The binder covers a patch of the bacterial DUF503 domain-containing protein formed mostly by beta strands, with part of a helix alongside.

Target sequence: MVIGALRIELYIDGNRSLKGKRQMLRSVIQRVKSRFGNVSISEVDSQDLWQRATIGVSFVSNDAPYVNSVLDQVSGFIESMGIVQIVSRDLEIIHF

Starting antibody Fv: VH: QVQLVQSGAEVKKPGASVKVSCKAFGYTFTSYRIHWVRQAPGQGLEWVGWIDPNSGKTNYAQKFQGRVTMTRDTSISTAYMELSRLRSDDTAVYYCARNERSRNIFDIWGQGTMVTVSS VL: DIQMTQSPSSVSASVGDRVTIACRASESISMVLNWYQQRPGKAPQLLIYAAKFLHSGVPSRFSGSGSGTDFTLTINSLQPEDFATYYCQQTQNRSWTFGGGTKLEIK

The two are predicted to dock like this:
């Protein structure tokens, strides 16, 4: 069993409120869930910051290259939305 | 004081191996990855690889795969980099650096270890 | 692997000048870029992370900007201690590539 854990730090340029951040982040999370049916995604830190968000993404499979590929596609998809900027990305592949 | 202290300069012949040490002070050694970066005289920085001191897991730059081995001894808070089958173009200063993973930065660097490979 | 290209390779400037150093990535790295300063005979030191955020203790005369493929480091009001070589670094993918460096010489 292979688990991929991806931590992404987002910068939300020009956002001026926690409400605006939550709306934008909810949109990002829902669009990822819609495109990638088998990933788990949530905000995992930085909830009180207006222009920063920390999201975690996980995916489980039996094939490490496939797990890596799926999580790379998730981060590429988030970037392609053009509404947030990725400022840090940290991926770990865990074998059980 | 948080710091990384490296072993002294080495002079080696082509074909030999070298093992450089990096001792951590002032922080929890197993909480941060250690990266190795080298710099040939008058040249830029080149990433060699990292070790996770907690698990012993490693990741090497493709260029060094098969020639580099990174290890650690958690009882003395020390990381090691061994480079084998040395050639003259391995002559460089070898740095260790602490990786702060939430930002993926190298926030603490060792002083560097000069490795000279000459016939 | 993502190639990082720095320009210029060297620059000469006077104390008080404004200097700008460029870094270009071979593919988009979003804002996942660090800047390091290396003084002669010393180890590199972090200046800027995530393209534009100053590391603790770095003077405000340093600033960074850019995202995607094109990034700049700017030094306003150059000081004698800024004589050094500057490196960009991407950490977007697992190859951790540095730029070739820009040597800043004070006239």

Numbering is sequential along each chain. Binder residues are marked VH or VL, and unmarked ones are the target's. All structures and binding effects here are computed, not measured. Each mutant is built on the incumbent, the best design so far, and its mutations carry forward only if predicted binding improves.

## VL Ser30 and Asn93

VL Ser30 to Glu replaces a hydrogen-bond partner of Glu79 that also rests against Ile86, while VL Asn93 to Glu alters a residue with no steady contact. Predicted binding is reduced. No reliable bound structure emerges, but repulsion from Glu79 is a plausible contributor.

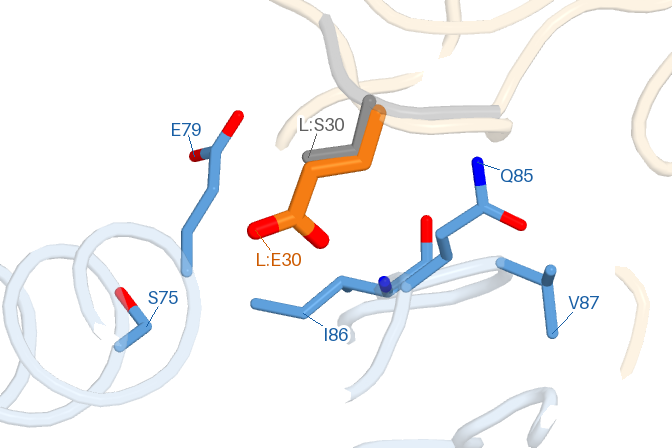
VL Ser30 to Glu, overlaid on the incumbent's pose near Glu79 and Ile86, with the old side chain gray, the new orange and target residues blue. The close-ups each come from a single predicted structure, whose polar contacts are dashed; the text follows the consensus of the predictions, so the two can differ.

## VH Asn104

VH Asn104 to Phe changes a CDR-H3 residue that hydrogen-bonds to the Arg89 backbone. The mutation is predicted to be damaging. Its geometry is uncertain, though a phenyl ring cannot make an amide's hydrogen bonds.

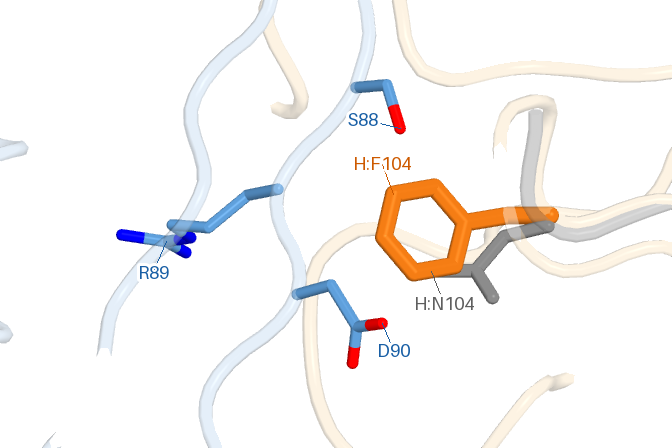
VH Asn104 to Phe, overlaid near Ser88, Arg89 and Asp90.

## VH Arg101, VL Phe53 and VL Arg94

This mutant combines VH Arg101 to Thr, VL Phe53 to Leu and VL Arg94 to Tyr. The first residue forms salt bridges with Asp90 and Glu92, the second lies against Tyr11 and Arg52, and the third has no consistent partner. The modelled interface deteriorates, leaving no dependable pose. Losing the salt bridges may matter, but no mutation is isolated.

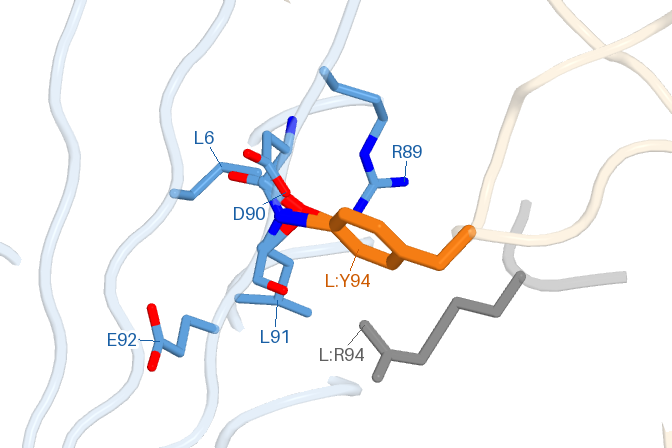
VL Arg94 to Tyr, with Arg89, Leu91 and Glu92.

## VL Thr91

VL Thr91 to Arg lengthens a CDR-L3 residue that only grazes Arg89. The mutant is predicted to bind more weakly and cannot be placed confidently. Crowding or repulsion beside Arg89 could be responsible.

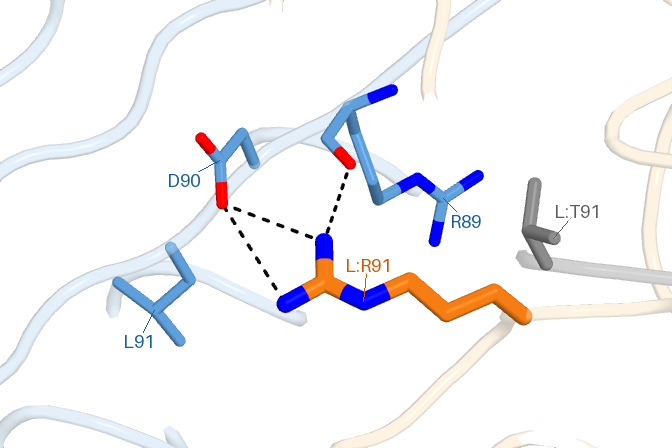
VL Thr91 to Arg, with Arg89, Asp90 and Leu91.

## VH Ser102

VH Ser102 to Glu adds an acid where CDR-H3 brushes Glu9 and Ser88. The result is a predicted loss. The bound arrangement is unresolved, but Glu9 probably disfavors another negative charge nearby.

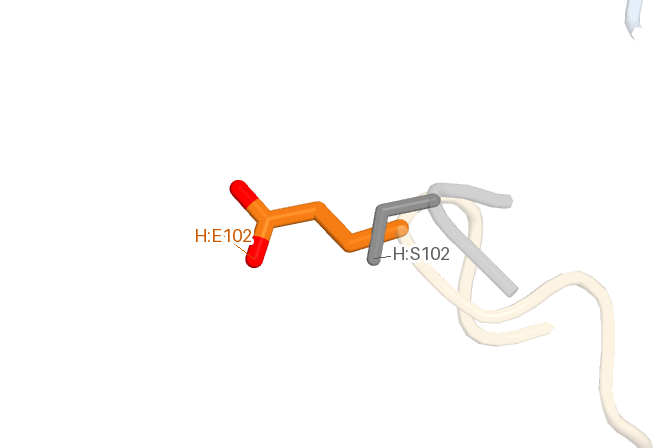
VH Ser102 to Glu, overlaid with no target residue close enough to draw.

## VL Met31, Ala50 and Phe53

VL Met31 to Val, VL Ala50 to Phe and VL Phe53 to Val come together. The methionine contacts Tyr11, Gln85 and Val87 and pairs backbones with Ile86; the alanine meets Val87, and the phenylalanine Tyr11 and Arg52. The combination is predicted to be damaging. With no trustworthy pose, disrupted packing around Tyr11 and Val87 remains an inference.

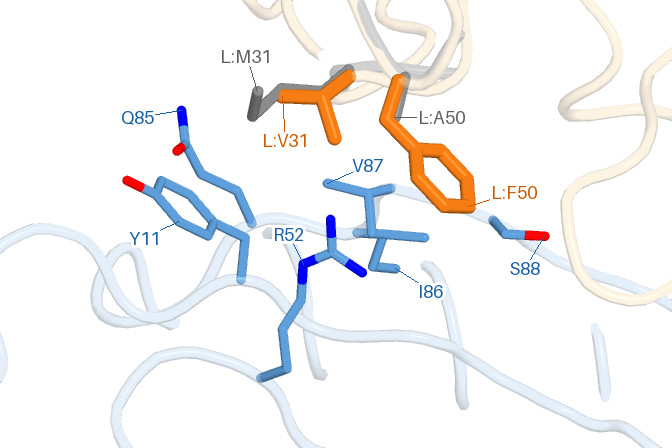
VL Met31 to Val and VL Ala50 to Phe, overlaid near Tyr11, Gln85 and Val87.

## VL Met31, Phe53 and Arg94

VL Met31 to Leu and VL Phe53 to Glu change two residues lying against Tyr11, while VL Arg94 to Met changes one without a steady contact. Predicted binding is reduced, and the placement is unclear. Trading a ring for a charge and branching its neighbor may spoil the nonpolar fit.

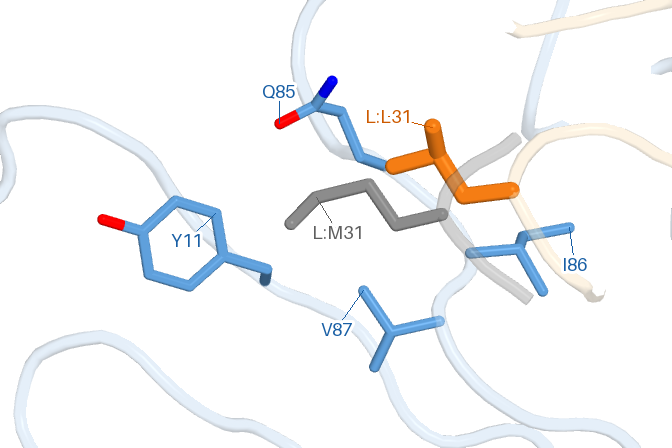
VL Met31 to Leu, with Tyr11, Gln85, Ile86 and Val87.

## VL Lys52

VL Lys52 to Met replaces a CDR-L2 residue that both touches and hydrogen-bonds to Tyr11. Predicted binding is essentially unchanged, so the incumbent stays. Methionine keeps only the packing, suggesting that the hydrogen bond contributes little.

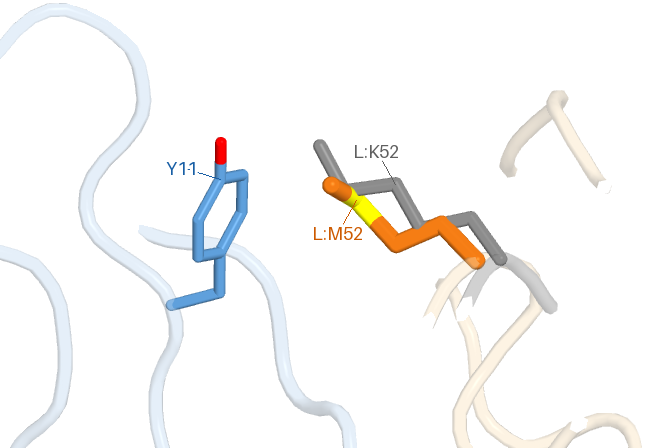
VL Lys52 to Met, with Tyr11.

## VL Val32

VL Val32 to Trp enlarges a CDR-L1 residue seated against Ile86, Val87 and Ser88. The modelled interface deteriorates. No convincing pose is found, perhaps because an indole cannot fit so close to the strand.

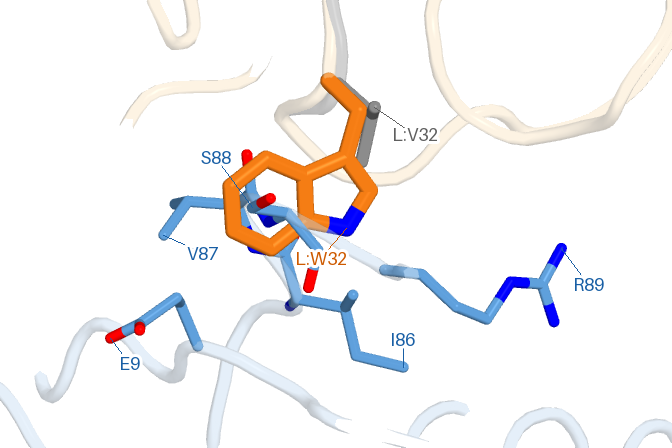
VL Val32 to Trp, overlaid near Ile86, Val87 and Ser88.

## VL Lys52 and Phe53

VL Lys52 to Met returns with VL Phe53 to Tyr. Both original residues contact Tyr11, and the phenylalanine also meets Arg52. This mutant is predicted to bind more weakly. Since the methionine alone is tolerated, suspicion falls on the added hydroxyl or the pairing, though no reliable contacts explain why.

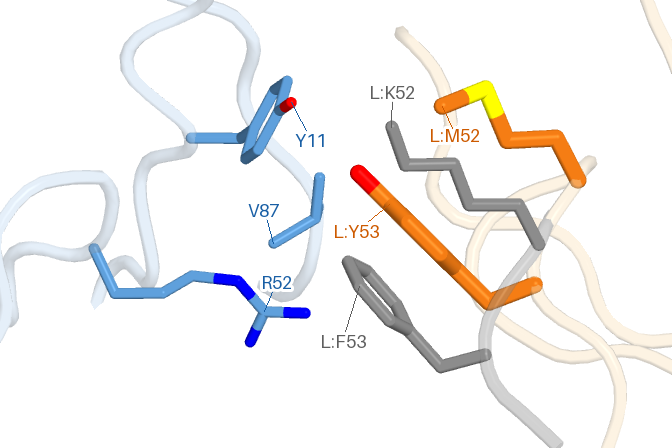
VL Phe53 to Tyr and VL Lys52 to Met, with Tyr11, Arg52 and Val87.

## VL Gln92

VL Gln92 to Tyr alters a CDR-L3 residue whose backbone hydrogen-bonds to Arg89. The predicted gain is large, and this mutant replaces the starting design as incumbent. Tyrosine keeps that bond and lies against Arg89, probably helping because a ring offers arginine a broad, flat surface. Elsewhere, VH Asn104 gains a hydrogen bond to Asp90, VL Ser30 gains one to the Ile86 backbone, and VL Arg94 settles against Leu91.

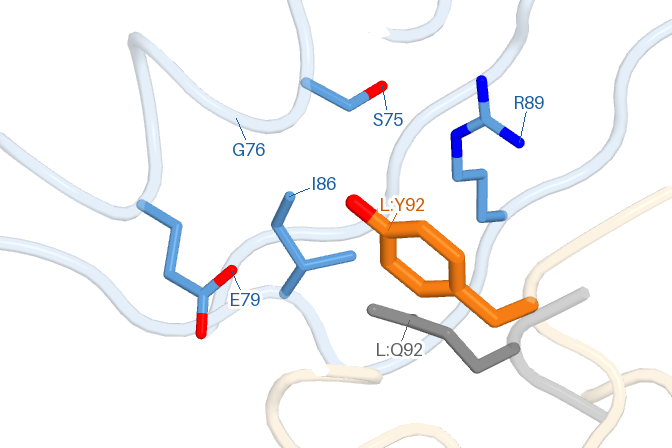
VL Gln92 to Tyr, with Ser75, Glu79 and Arg89.

## VH Lys57 and VL Asn93

VH Lys57 to Arg is paired with VL Asn93 to Ser. The lysine rests against Glu92, forms a salt bridge with it and hydrogen-bonds to the Ile93 backbone; the asparagine skims Arg89. The pair is predicted to be advantageous, and both mutations carry forward. Arginine retains just the salt bridge, serine remains marginal, and VH Trp50 now meets Glu92. A better fit around Glu92 is possible, but the contacts do not clearly explain the gain.

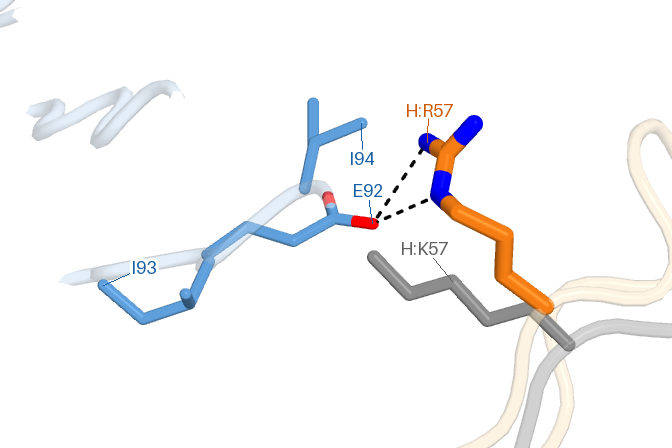
VH Lys57 to Arg, with Glu92, Ile93 and Ile94.

## VH Ser102 and VL Lys52

VH Ser102 to Arg accompanies VL Lys52 to Asn. In the incumbent, the serine's backbone hydrogen-bonds to Ser88 and the lysine scarcely reaches Tyr11. Predicted binding stays about level, and neither mutation is kept. Arginine preserves the backbone bond and adds salt bridges with Glu9 and Asp45 and hydrogen bonds to Ser46 and Thr54, while asparagine finds no stable partner. Repulsion from nearby Arg7, or the cost of burying charges, may offset these additions.

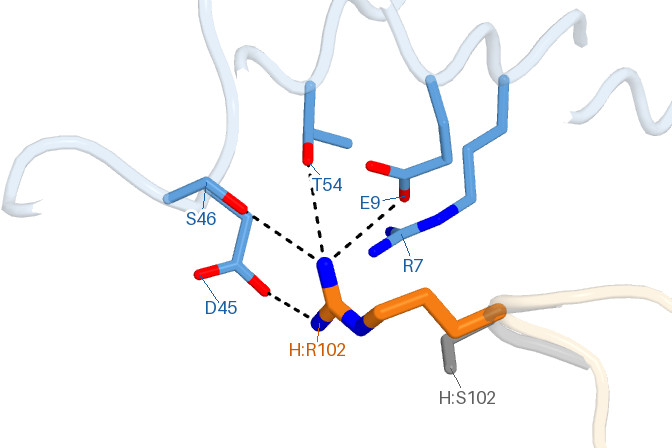
VH Ser102 to Arg, with Arg7, Glu9, Asp45, Ser46 and Thr54.

## VH Ser102, VH Arg103 and VL Ser95

VH Ser102 to Arg now joins VH Arg103 to Phe and VL Ser95 to Gln. The first residue bonds to Ser88 through its backbone, the second lightly touches Ser88, and the third lacks a lasting contact. The mutant is predicted to bind more tightly and becomes the incumbent.

VH Arg102 pairs with Glu9 and Asp45, hydrogen-bonds to Thr54, and bonds through its backbone to Arg7 and Ser88, although it sits near Arg52. VH Phe103 nestles against Arg52 and Val87, while VL Gln95 stays unengaged. The VH Arg101 backbone gains a bond to Arg7, and VL Ser30 loses its bond to Ile86. Swapping the adjacent positive charge for a ring may let the new arginine pay off, but individual contributions are not separated.

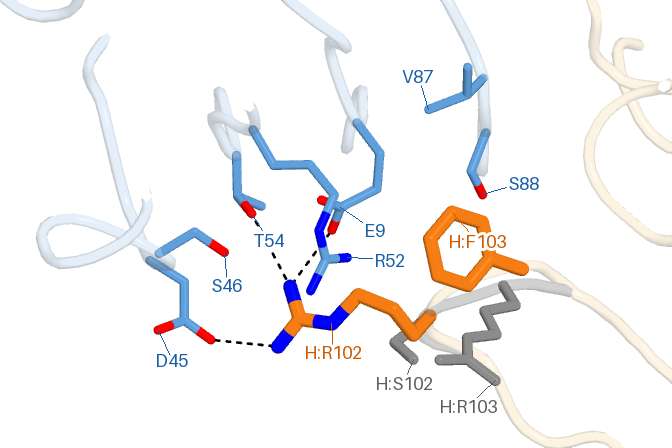
VH Ser102 to Arg and VH Arg103 to Phe, with Glu9, Asp45, Arg52 and Val87.

## VL Ser30 and Phe53

VL Ser30 to Lys and VL Phe53 to Trp change a residue contacting Glu79 and Ile86 and another contacting Tyr11. They are predicted to be tolerated, without displacing the incumbent. Lysine lies against Glu79 and Ile86 without the serine's hydrogen bond, and tryptophan spans Tyr11 and Val87. VH Phe103 loses Val87 and VL Ser28 loses its bond to Glu79, so gains and losses may cancel.

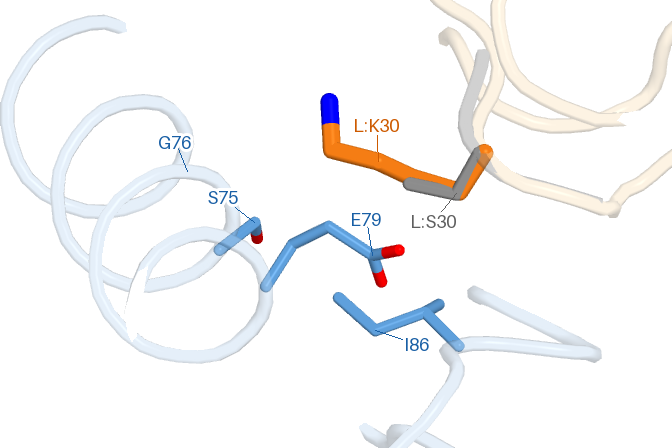
VL Ser30 to Lys, with Ser75, Gly76, Glu79 and Ile86.

## What the target favors

The best design carries VL Gln92 to Tyr, VL Asn93 to Ser, VL Ser95 to Gln, VH Lys57 to Arg, VH Ser102 to Arg and VH Arg103 to Phe. Its interface is confidently modelled, and predicted binding is greatly improved over the start.

Final sequence: VH: QVQLVQSGAEVKKPGASVKVSCKAFGYTFTSYRIHWVRQAPGQGLEWVGWIDPNSGRTNYAQKFQGRVTMTRDTSISTAYMELSRLRSDDTAVYYCARNERRFNIFDIWGQGTMVTVSS VL: DIQMTQSPSSVSASVGDRVTIACRASESISMVLNWYQQRPGKAPQLLIYAAKFLHSGVPSRFSGSGSGTDFTLTINSLQPEDFATYYCQQTYSRQWTFGGGTKLEIK

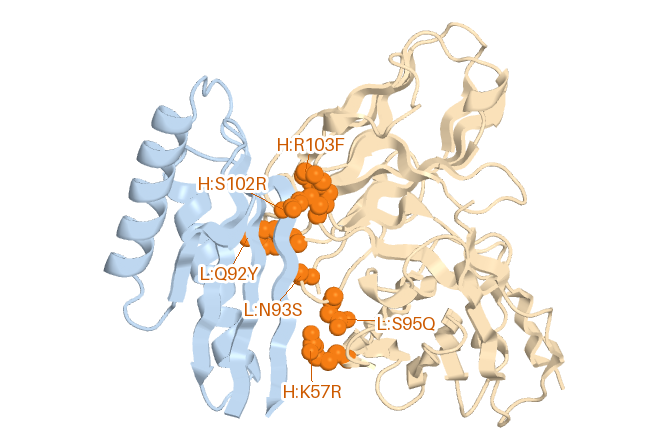
The final complex, with the target pale blue, the binder pale orange and side chains differing from the start as orange spheres.

The predictions favor a binder that follows the strand from Gln85 to Ile93 and matches its chemistry. VH Arg33, VH Arg57 and VH Arg101 supply positive charge around Asp90 and Glu92, while VH Asn104 offers hydrogen bonds to Asp90 and the Arg89 backbone. VL Tyr92 against Arg89 gives the clearest single predicted gain. Around Ile86, Val87 and Tyr11, the models favor nonpolar packing by VL Met31, compact VL Val32 and VL Ala50, and aromatic VL Phe53, with VL Ser28 and VL Ser30 bonding to nearby Glu79. VH Arg102 reaches Glu9 and Asp45, but brings a predicted gain only in the combination that includes VH Phe103.

The predictions argue against an acid at VH 102, arginine at VL 91, and bulky rings at VL 32 or VH 104. Less certainly, because other mutations accompany them, they also disfavor an acid at VL 30 and leucine, glutamate or tyrosine at VL 53.